# Designing a nanobody against a Photobacterium orphan protein

The target is an orphan protein from Photobacterium, or possibly one domain of it: MDKQQAIYQIMSFGPERDSAFSIYLNAEPSADNAPFIVTKPLLIKVLNKYLTHEIDDDDLEQWANLINFRDDIDGDAIEDWLYALGNQEMMGNNGNKKANIERMLALLNHQ

The starting binder is a nanobody, numbered sequentially along its chain rather than by an antibody scheme: EVQLVESGGGVVQPGGSLRLSCVASRINLSDRVMAWYRQTPGNQRDWLATITVNKKPLYADSVKGRFTVSRDNAKNTVYLQMNSLRPEDTALYYCRDNDYQYWGQGTLVTVSS

Structure prediction before any mutation:
């Protein structure tokens, strides 16, 4: 598994995610400087995993933090959606969060 | 089952131009982020350019202003137009999909006088 495959496992919550962190974080600075582009289909996949309980609130927060703090992960295509997710975290956790994420998915799938 | 086939490599003099093609089968490139890389003997593959689903190009500093990445979704093909070629551009050139799972066999570009 190379660096870009490792980032994909991390960002998609793939089955090799845990081993992918070791590869990604230990990659040499000169290794593969390609930006990893977070696409709308990838966001849809992650939100579906949240709604099916494959990942939890902490996983979503960590996912968003990786995009915001890592120079090699590019979230420009989903910037408005990241902002909407961040606002829901600030408003606290309740049934409103699930309904809001379902609404976000409906909007994303209508494109 | 995905196949990526690069073509368009050859021998060119310094200052010359080449256009590389990457044709995909068994995937639809219209919903993929695609990238170009190159490799010289004994070195890692270097990222050159990325083209997003919305056709936004991104370039490594070493090729910005000289190389242009583009896509023709009707032909399921991604292109790399290389201008003002230099001897240090001599390499095997590869394309790669947005899942970073597949490499083509590469196409050789030789820039020499």
């Amino acid at each position: 598994m190379d660096k870009q495959q490792a980032i994909y496992q991390i960002m998609s919550f793939g089955p090799e995610r845990d081993s992918a962190f070791s590869i990604y974080l230990n990659a040499e600075p000169s290794a593969d400087n390609a930006p990893f582009i977070v696409t709308k289909p990838l966001l849809i996949k992650v939100l579906n995993k949240y709604l099916t309980h494959e990942i939890d609130d902490d996983d979503l927060e960590q996912w968003a933090n990786l995009i915001n703090f890592r120079d090699d992960i590019d979230g420009d295509a989903i910037e408005d959606w990241l902002y909407a997710l961040g606002n829901q975290e600030m408003m606290g956790n309740n049934g409103n969060k699930k309904a809001n994420i379902e609404r976000m998915l409906a909007l994303l799938n209508h494109q | 089952e995905v196949q990526l086939v690069e073509s368009g490599g050859g021998v060119v003099q310094p200052g010359g131009s080449l256009r590389l093609s990457c044709v995909a089968s068994r995937i639809n490139l219209s919903d993929r982020v695609m990238a170009w890389y190159r490799q010289t003997p004994g070195n890692q593959r270097d990222w050159l350019a990325t083209i997003t689903v919305n056709k936004k190009p991104l370039y490594a500093d070493s090729v910005k202003g000289r190389f242009t990445v583009s896509r023709d979704n009707a032909k399921n093909t991604v292109y790399l137009q290389m201008n003002s070629l230099r001897p240090e551009d001599t390499a095997l050139y590869y394309c790669r999909d947005n899942d970073y799972q597949y490499w083509g066999q590469g196409t050789l570009v030789t820039v020499s006088s």

All structures and effects on binding described here are computed, not measured.

## 1. Does position 56 prefer a positive or a negative charge?

The first swap is K56→E, in the binder's CDR2 loop. The lysine forms a salt bridge with the target's D76.

Result: The variant scores below the starting sequence, which remains the working design. E56 finds no lasting partner on the target. Reversing the charge removes the salt bridge and puts one carboxylate near another, which probably explains the loss.

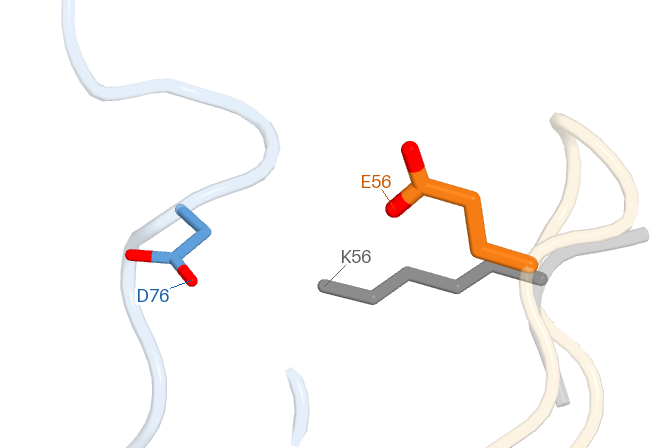
K56→E beside the target's D76, with the old side chain in gray, the new one in orange and target residues in blue. Here and below, any dashes link polar atoms that lie close in one sampled model; a bond that most other predictions lack is treated as absent in the text.

## 2. What does an aromatic ring do at position 58?

This variant carries L58→F in CDR2, where the leucine only grazes the target's P35 and I37.

Result: The modelled interface is about as good as before, so the swap is not kept. F58 rests against both residues, and the binder's T52 also meets I37. A ring seems to fit this nonpolar patch, but the added contact brings no clear gain.

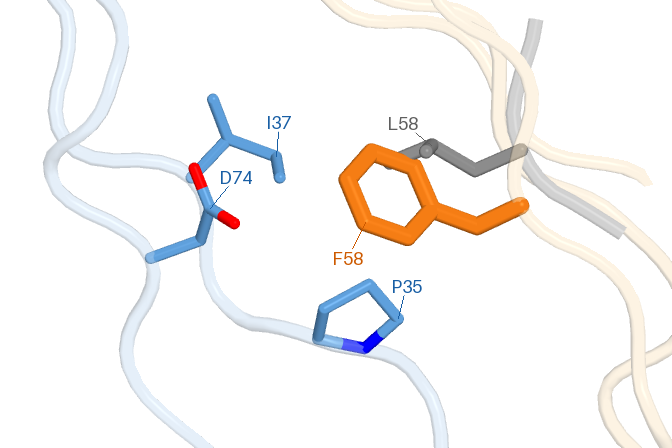
L58→F with the target's P35, I37 and D74.

## 3. Can isoleucine stand in for arginine at 96?

R96→I changes the base of CDR3. The arginine makes salt bridges with the target's D2 and D32.

Result: The swap is computed to be strongly unfavorable and is dropped. No reliable docking arrangement emerges. Isoleucine is short and uncharged, so it likely leaves both aspartates without the partner that helped position the binder.

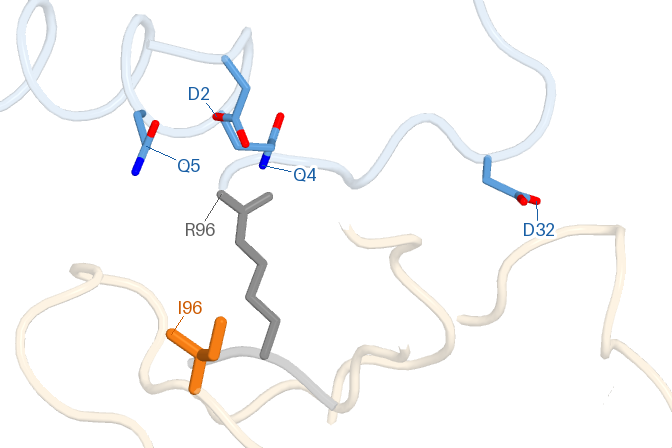
R96→I with the target's D2, Q4, Q5 and D32.

## 4. How do polar groups fare around the target's I37?

Two swaps come together, V33→N in CDR1 and L58→Y in CDR2. The valine sits against the target's I37, while the leucine lightly brushes P35 and I37.

Result: The pair scores far below the working design, and neither is kept. The binder's placement becomes uncertain. Burying an amide or a hydroxyl against nonpolar side chains could be costly, but the two effects cannot be separated.

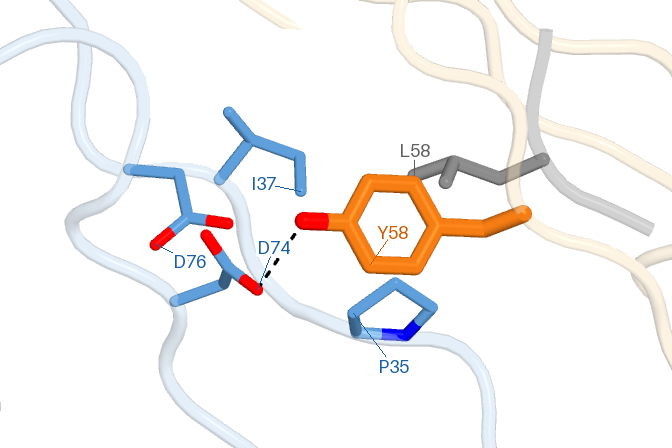
L58→Y with the target's P35, I37, D74 and D76.

## 5. What does one more methylene do at position 98?

N98→Q lengthens a CDR3 side chain while keeping its amide. The asparagine has no consistent contact with the target.

Result: The modelled interface improves, and Q98 joins the working design. It lies against the target's F36 and I37 and hydrogen bonds to the I37 backbone. The extra length probably brings the amide within reach of that exposed stretch of loop.

Other contacts rearrange too. The binder's T52 now meets I37, and its Q101 meets the target's Q5. Meanwhile, the binder's Y100 gives up its packing with Q4 and F36 and its backbone hydrogen bond to Q5.

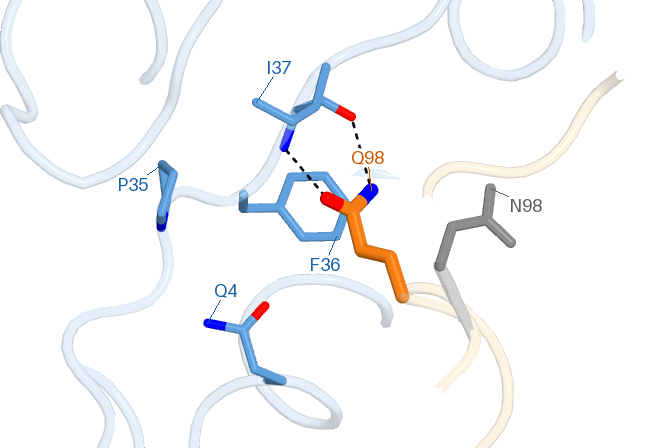
N98→Q with the target's Q4, P35, F36 and I37.

## 6. Can threonine do the job at 98?

Q98→T puts a short, branched, polar residue in place of the glutamine that contacts the target's F36 and I37 and bonds to the I37 backbone.

Result: This variant scores below the working design, so Q98 stays. T98 manages only a faint touch on the target's Y8. Like asparagine, it appears too short to reach the loop.

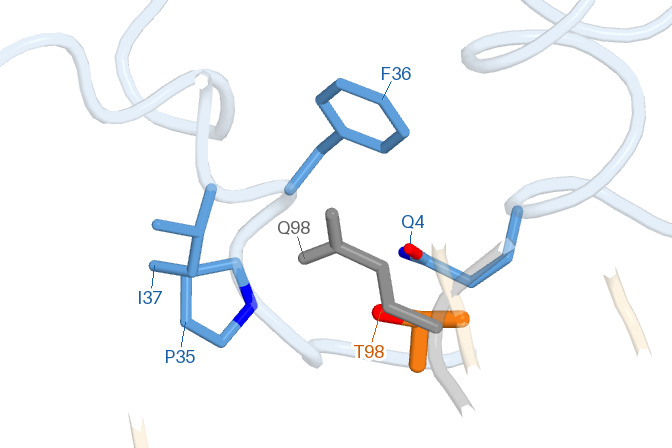
Q98→T with the target's Q4, P35, F36 and I37.

## 7. How does tyrosine compare with arginine at 96?

The swap is R96→Y. In the working design, this CDR3 arginine pairs with the target's D2.

Result: The modelled interface deteriorates, and R96 is retained. Y96 leans on the target's Q4, but the salt bridge is gone. In the binder's framework, Y37 loses its hydrogen bond and packing with the target's D32, while W47 and A60 move against that residue. The binder's L58 gains contact with the target's P35, and its D99 loses contact with Y8.

Tyrosine is better tolerated than isoleucine was, though in a different background. Both results suggest that this acidic site favors a positive charge.

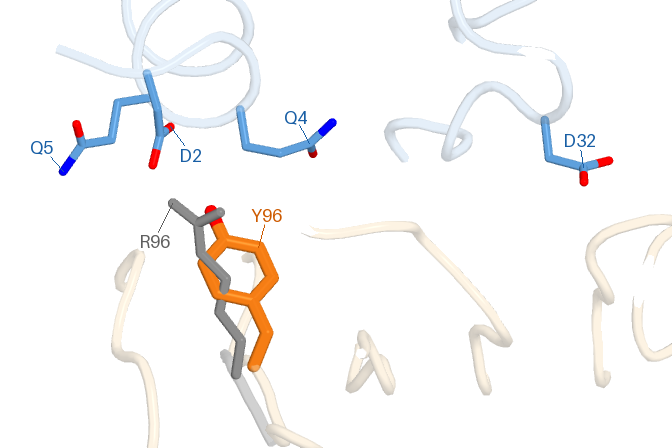
R96→Y with the target's D2, Q4, Q5 and D32.

## 8. What happens with a charge at position 101?

Q101→R alters the far end of CDR3, where the glutamine rests against the target's Q5.

Result: The swap is computed to be favorable and is carried forward. R101 keeps the contact with Q5 and adds a salt bridge to the target's E16. Arginine's long stem can plausibly preserve the packing while its charged tip reaches a new partner.

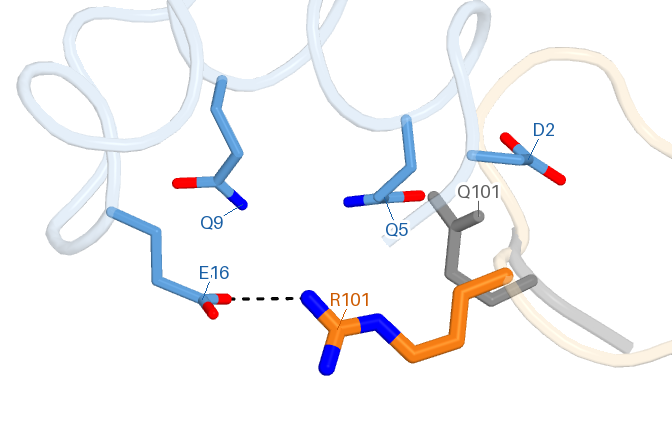
Q101→R with the target's D2, Q5, Q9 and E16.

## 9. What about a smaller residue at 58 and a larger one at 98?

This variant combines L58→A with Q98→R. The leucine skims the target's P35, I37 and D74, and the glutamine holds F36 and I37 through packing and a hydrogen bond to the I37 backbone.

Result: The combination is computed to be highly unfavorable, and both swaps are discarded. The prediction no longer settles on a bound position. Alanine removes nonpolar surface, and arginine may be unable to reproduce the amide's fit. Either or both could be responsible.

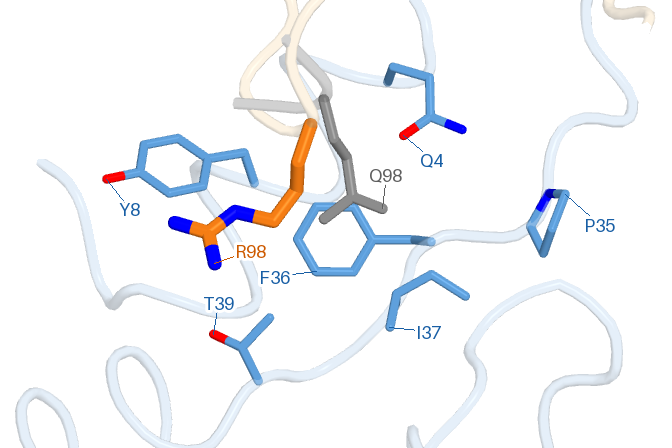
Q98→R, with the variant laid onto the earlier design's pose, near the target's Y8, F36, I37 and T39.

## 10. How do other nonpolar residues behave at 33 and 100?

V33→L in CDR1 is paired with Y100→M in CDR3. The valine contacts the target's I37, while the tyrosine now has only a glancing contact with Q5.

Result: The variant scores well below the working design, which stays unchanged. There is no dependable model of the complex to inspect. Leucine might crowd I37, or the loss of the ring might unsettle CDR3, but neither swap is tested alone.

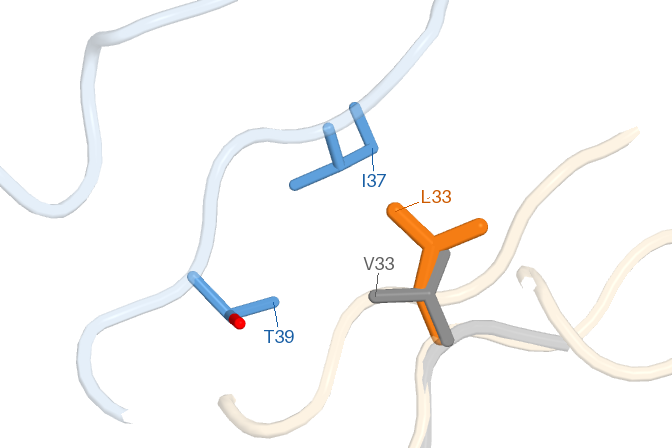
V33→L, with the variant laid onto the earlier design's pose, beside the target's I37 and T39.

## 11. Does one methyl group matter at position 50?

T50→S trims a CDR2 residue that makes slight contact with the target's P35 and I37.

Result: The modelled interface deteriorates, so T50 remains. S50 no longer holds any contact with the target, although the binder's L58 settles against I37. Threonine's methyl may help fill the space beside this nonpolar patch.

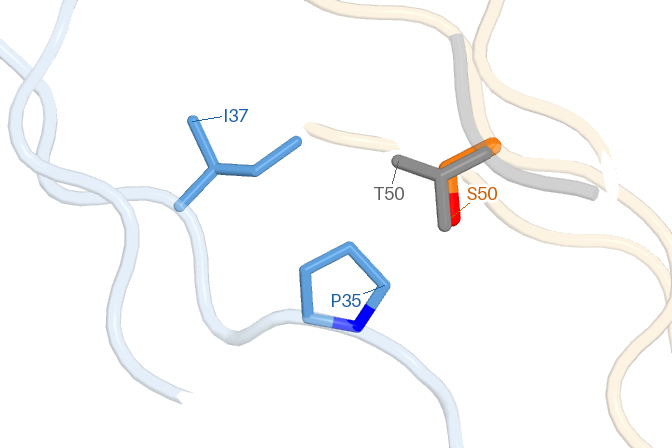
T50→S with the target's P35 and I37.

## 12. What does arginine do at position 100?

Y100→R replaces the CDR3 tyrosine that just brushes the target's Q5.

Result: This variant scores far below the working design and is set aside. The binder docks differently, and R100 has no persistent partner on the target. Such a faint original contact does not explain so large an effect. The tyrosine may instead support the shape of CDR3.

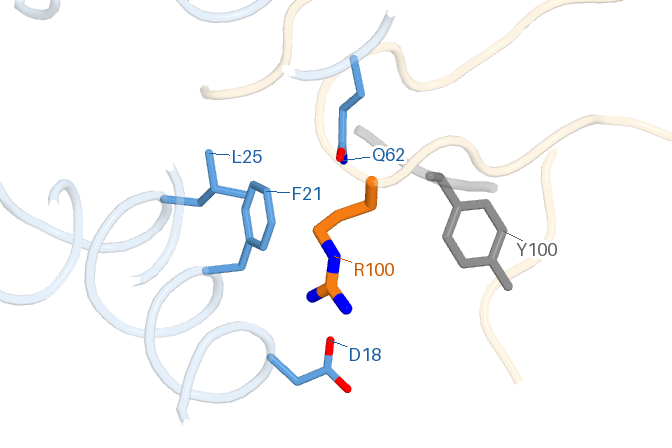
Y100→R, with the old binder laid onto the new pose, near the target's D18, F21, L25 and Q62.

## 13. Can a smaller ring serve at 100?

Y100→H keeps a ring at this position, but a smaller and more polar one. The tyrosine's only contact is still its light touch on the target's Q5.

Result: The modelled interface deteriorates sharply, and Y100 stays. The binder again changes position, and H100 fails to engage the target. The contacts offer little explanation, but simply having a ring here is apparently not enough.

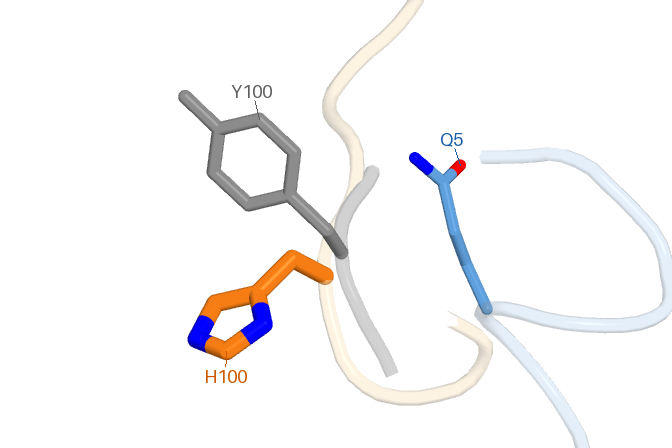
Y100→H with the target's Q5.

## 14. What do two larger nonpolar residues do in CDR2?

V53→L comes together with L58→F. The valine makes no regular contact with the target, and the leucine at 58 grazes P35, I37 and D74.

Result: The pair scores above the working design, and both swaps are adopted. L53 reaches the target's T39 and P41, while F58 lies against P35 and I37. Broader nonpolar contact is the likely benefit. L58→F alone made little difference in an earlier background, which hints at a role for L53, but V53→L is not tested separately.

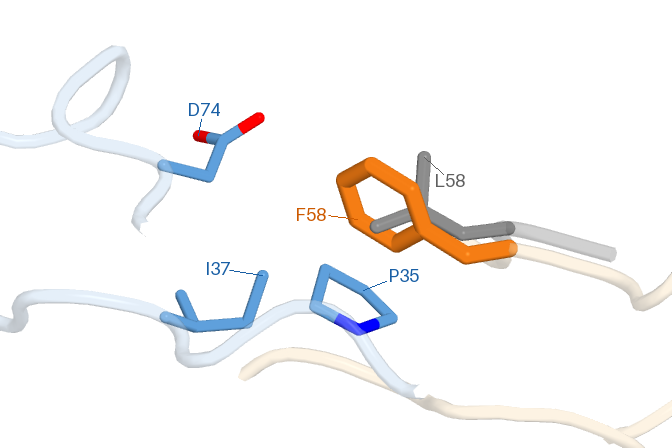
L58→F with the target's P35, I37 and D74.

## 15. What follows from trimming positions 52 and 100?

T52→G removes a CDR2 side chain that sits against the target's I37. Alongside it, Y100→F removes the hydroxyl from the tyrosine that skims Q5.

Result: Together the swaps are computed to be unfavorable, and neither is carried forward. G52 loses the contact with I37, while F100 keeps the light touch on Q5. Lost packing and a more flexible CDR2 are plausible causes, though the missing hydroxyl could also contribute.

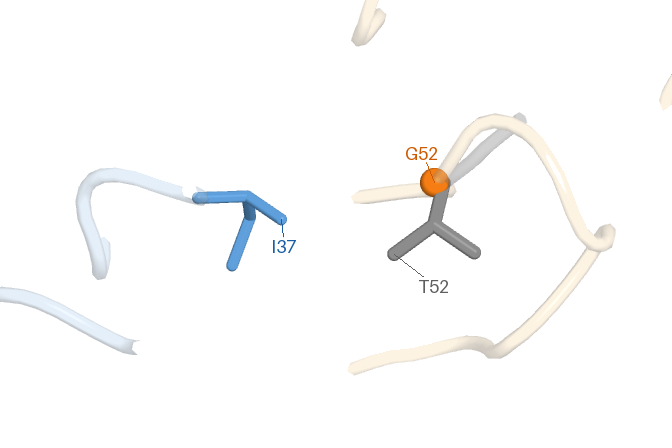
T52→G with the target's I37.

## 16. Can lysine take glutamine's place at 98?

Q98→K exchanges the amide for a flexible, positively charged side chain. The glutamine nestles against the target's F36 and I37 and bonds to the I37 backbone.

Result: The variant falls far below the working design in score, so Q98 is kept. The binder cannot be placed with confidence. Lysine has the reach, but it lacks the amide and probably brings a charge into a largely nonpolar spot.

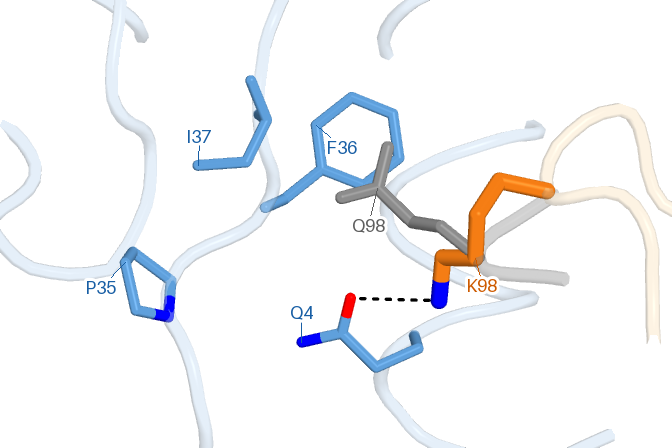
Q98→K with the target's Q4, P35, F36 and I37.

## What does this target want from a binder?

The best design comes from variant 14 and carries V53→L, L58→F, N98→Q and Q101→R. It scores far above the start, and its interface is predicted with confidence.

Its sequence is: EVQLVESGGGVVQPGGSLRLSCVASRINLSDRVMAWYRQTPGNQRDWLATITLNKKPFYADSVKGRFTVSRDNAKNTVYLQMNSLRPEDTALYYCRDQDYRYWGQGTLVTVSS

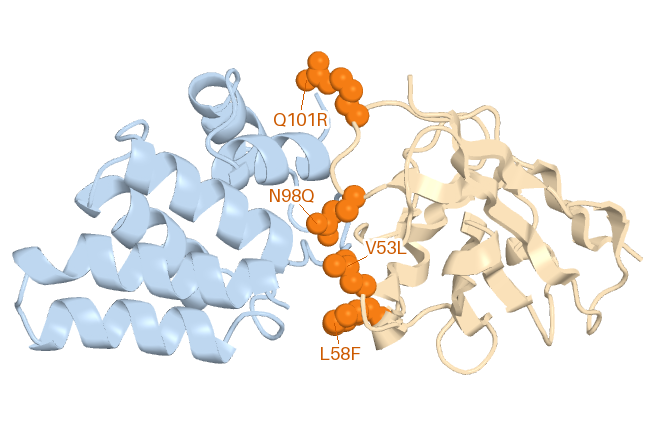
The final complex, with the target in pale blue, the binder in pale orange and the side chains that differ from the start as orange spheres.

The predictions favor close, largely nonpolar packing around the target's loop from N33 to T39. The binder's V33, T52 and F58 gather around I37, with F58 also covering P35 and T50 apparently helping to fill the space. Its framework W47 lies along N33, A34 and P35, and L53 extends the contact to T39 and the helical P41. At binder position 98, glutamine is the best residue tried, seemingly because it is both long enough to reach the I37 backbone and uncharged.

Around that patch, the predictions favor positive side chains facing the target's acidic residues: K56 with D76, R96 with D2 and R101 with E16. The binder's R101 also packs with the target's Q5 and makes a backbone hydrogen bond to it. Its Y37 hydrogen bonds to the target's D32, and its D99 rests against Y8.

The modelled results argue against removing the positive charge at binder position 96, reversing it at 56, shortening or charging 98, and trimming T50. Positive charge appears useful where it has an acidic partner, and Y100 is best left in place even though it hardly contacts the target. V33 and T52 are also sensible to keep, with less certainty, because they were only changed alongside other residues.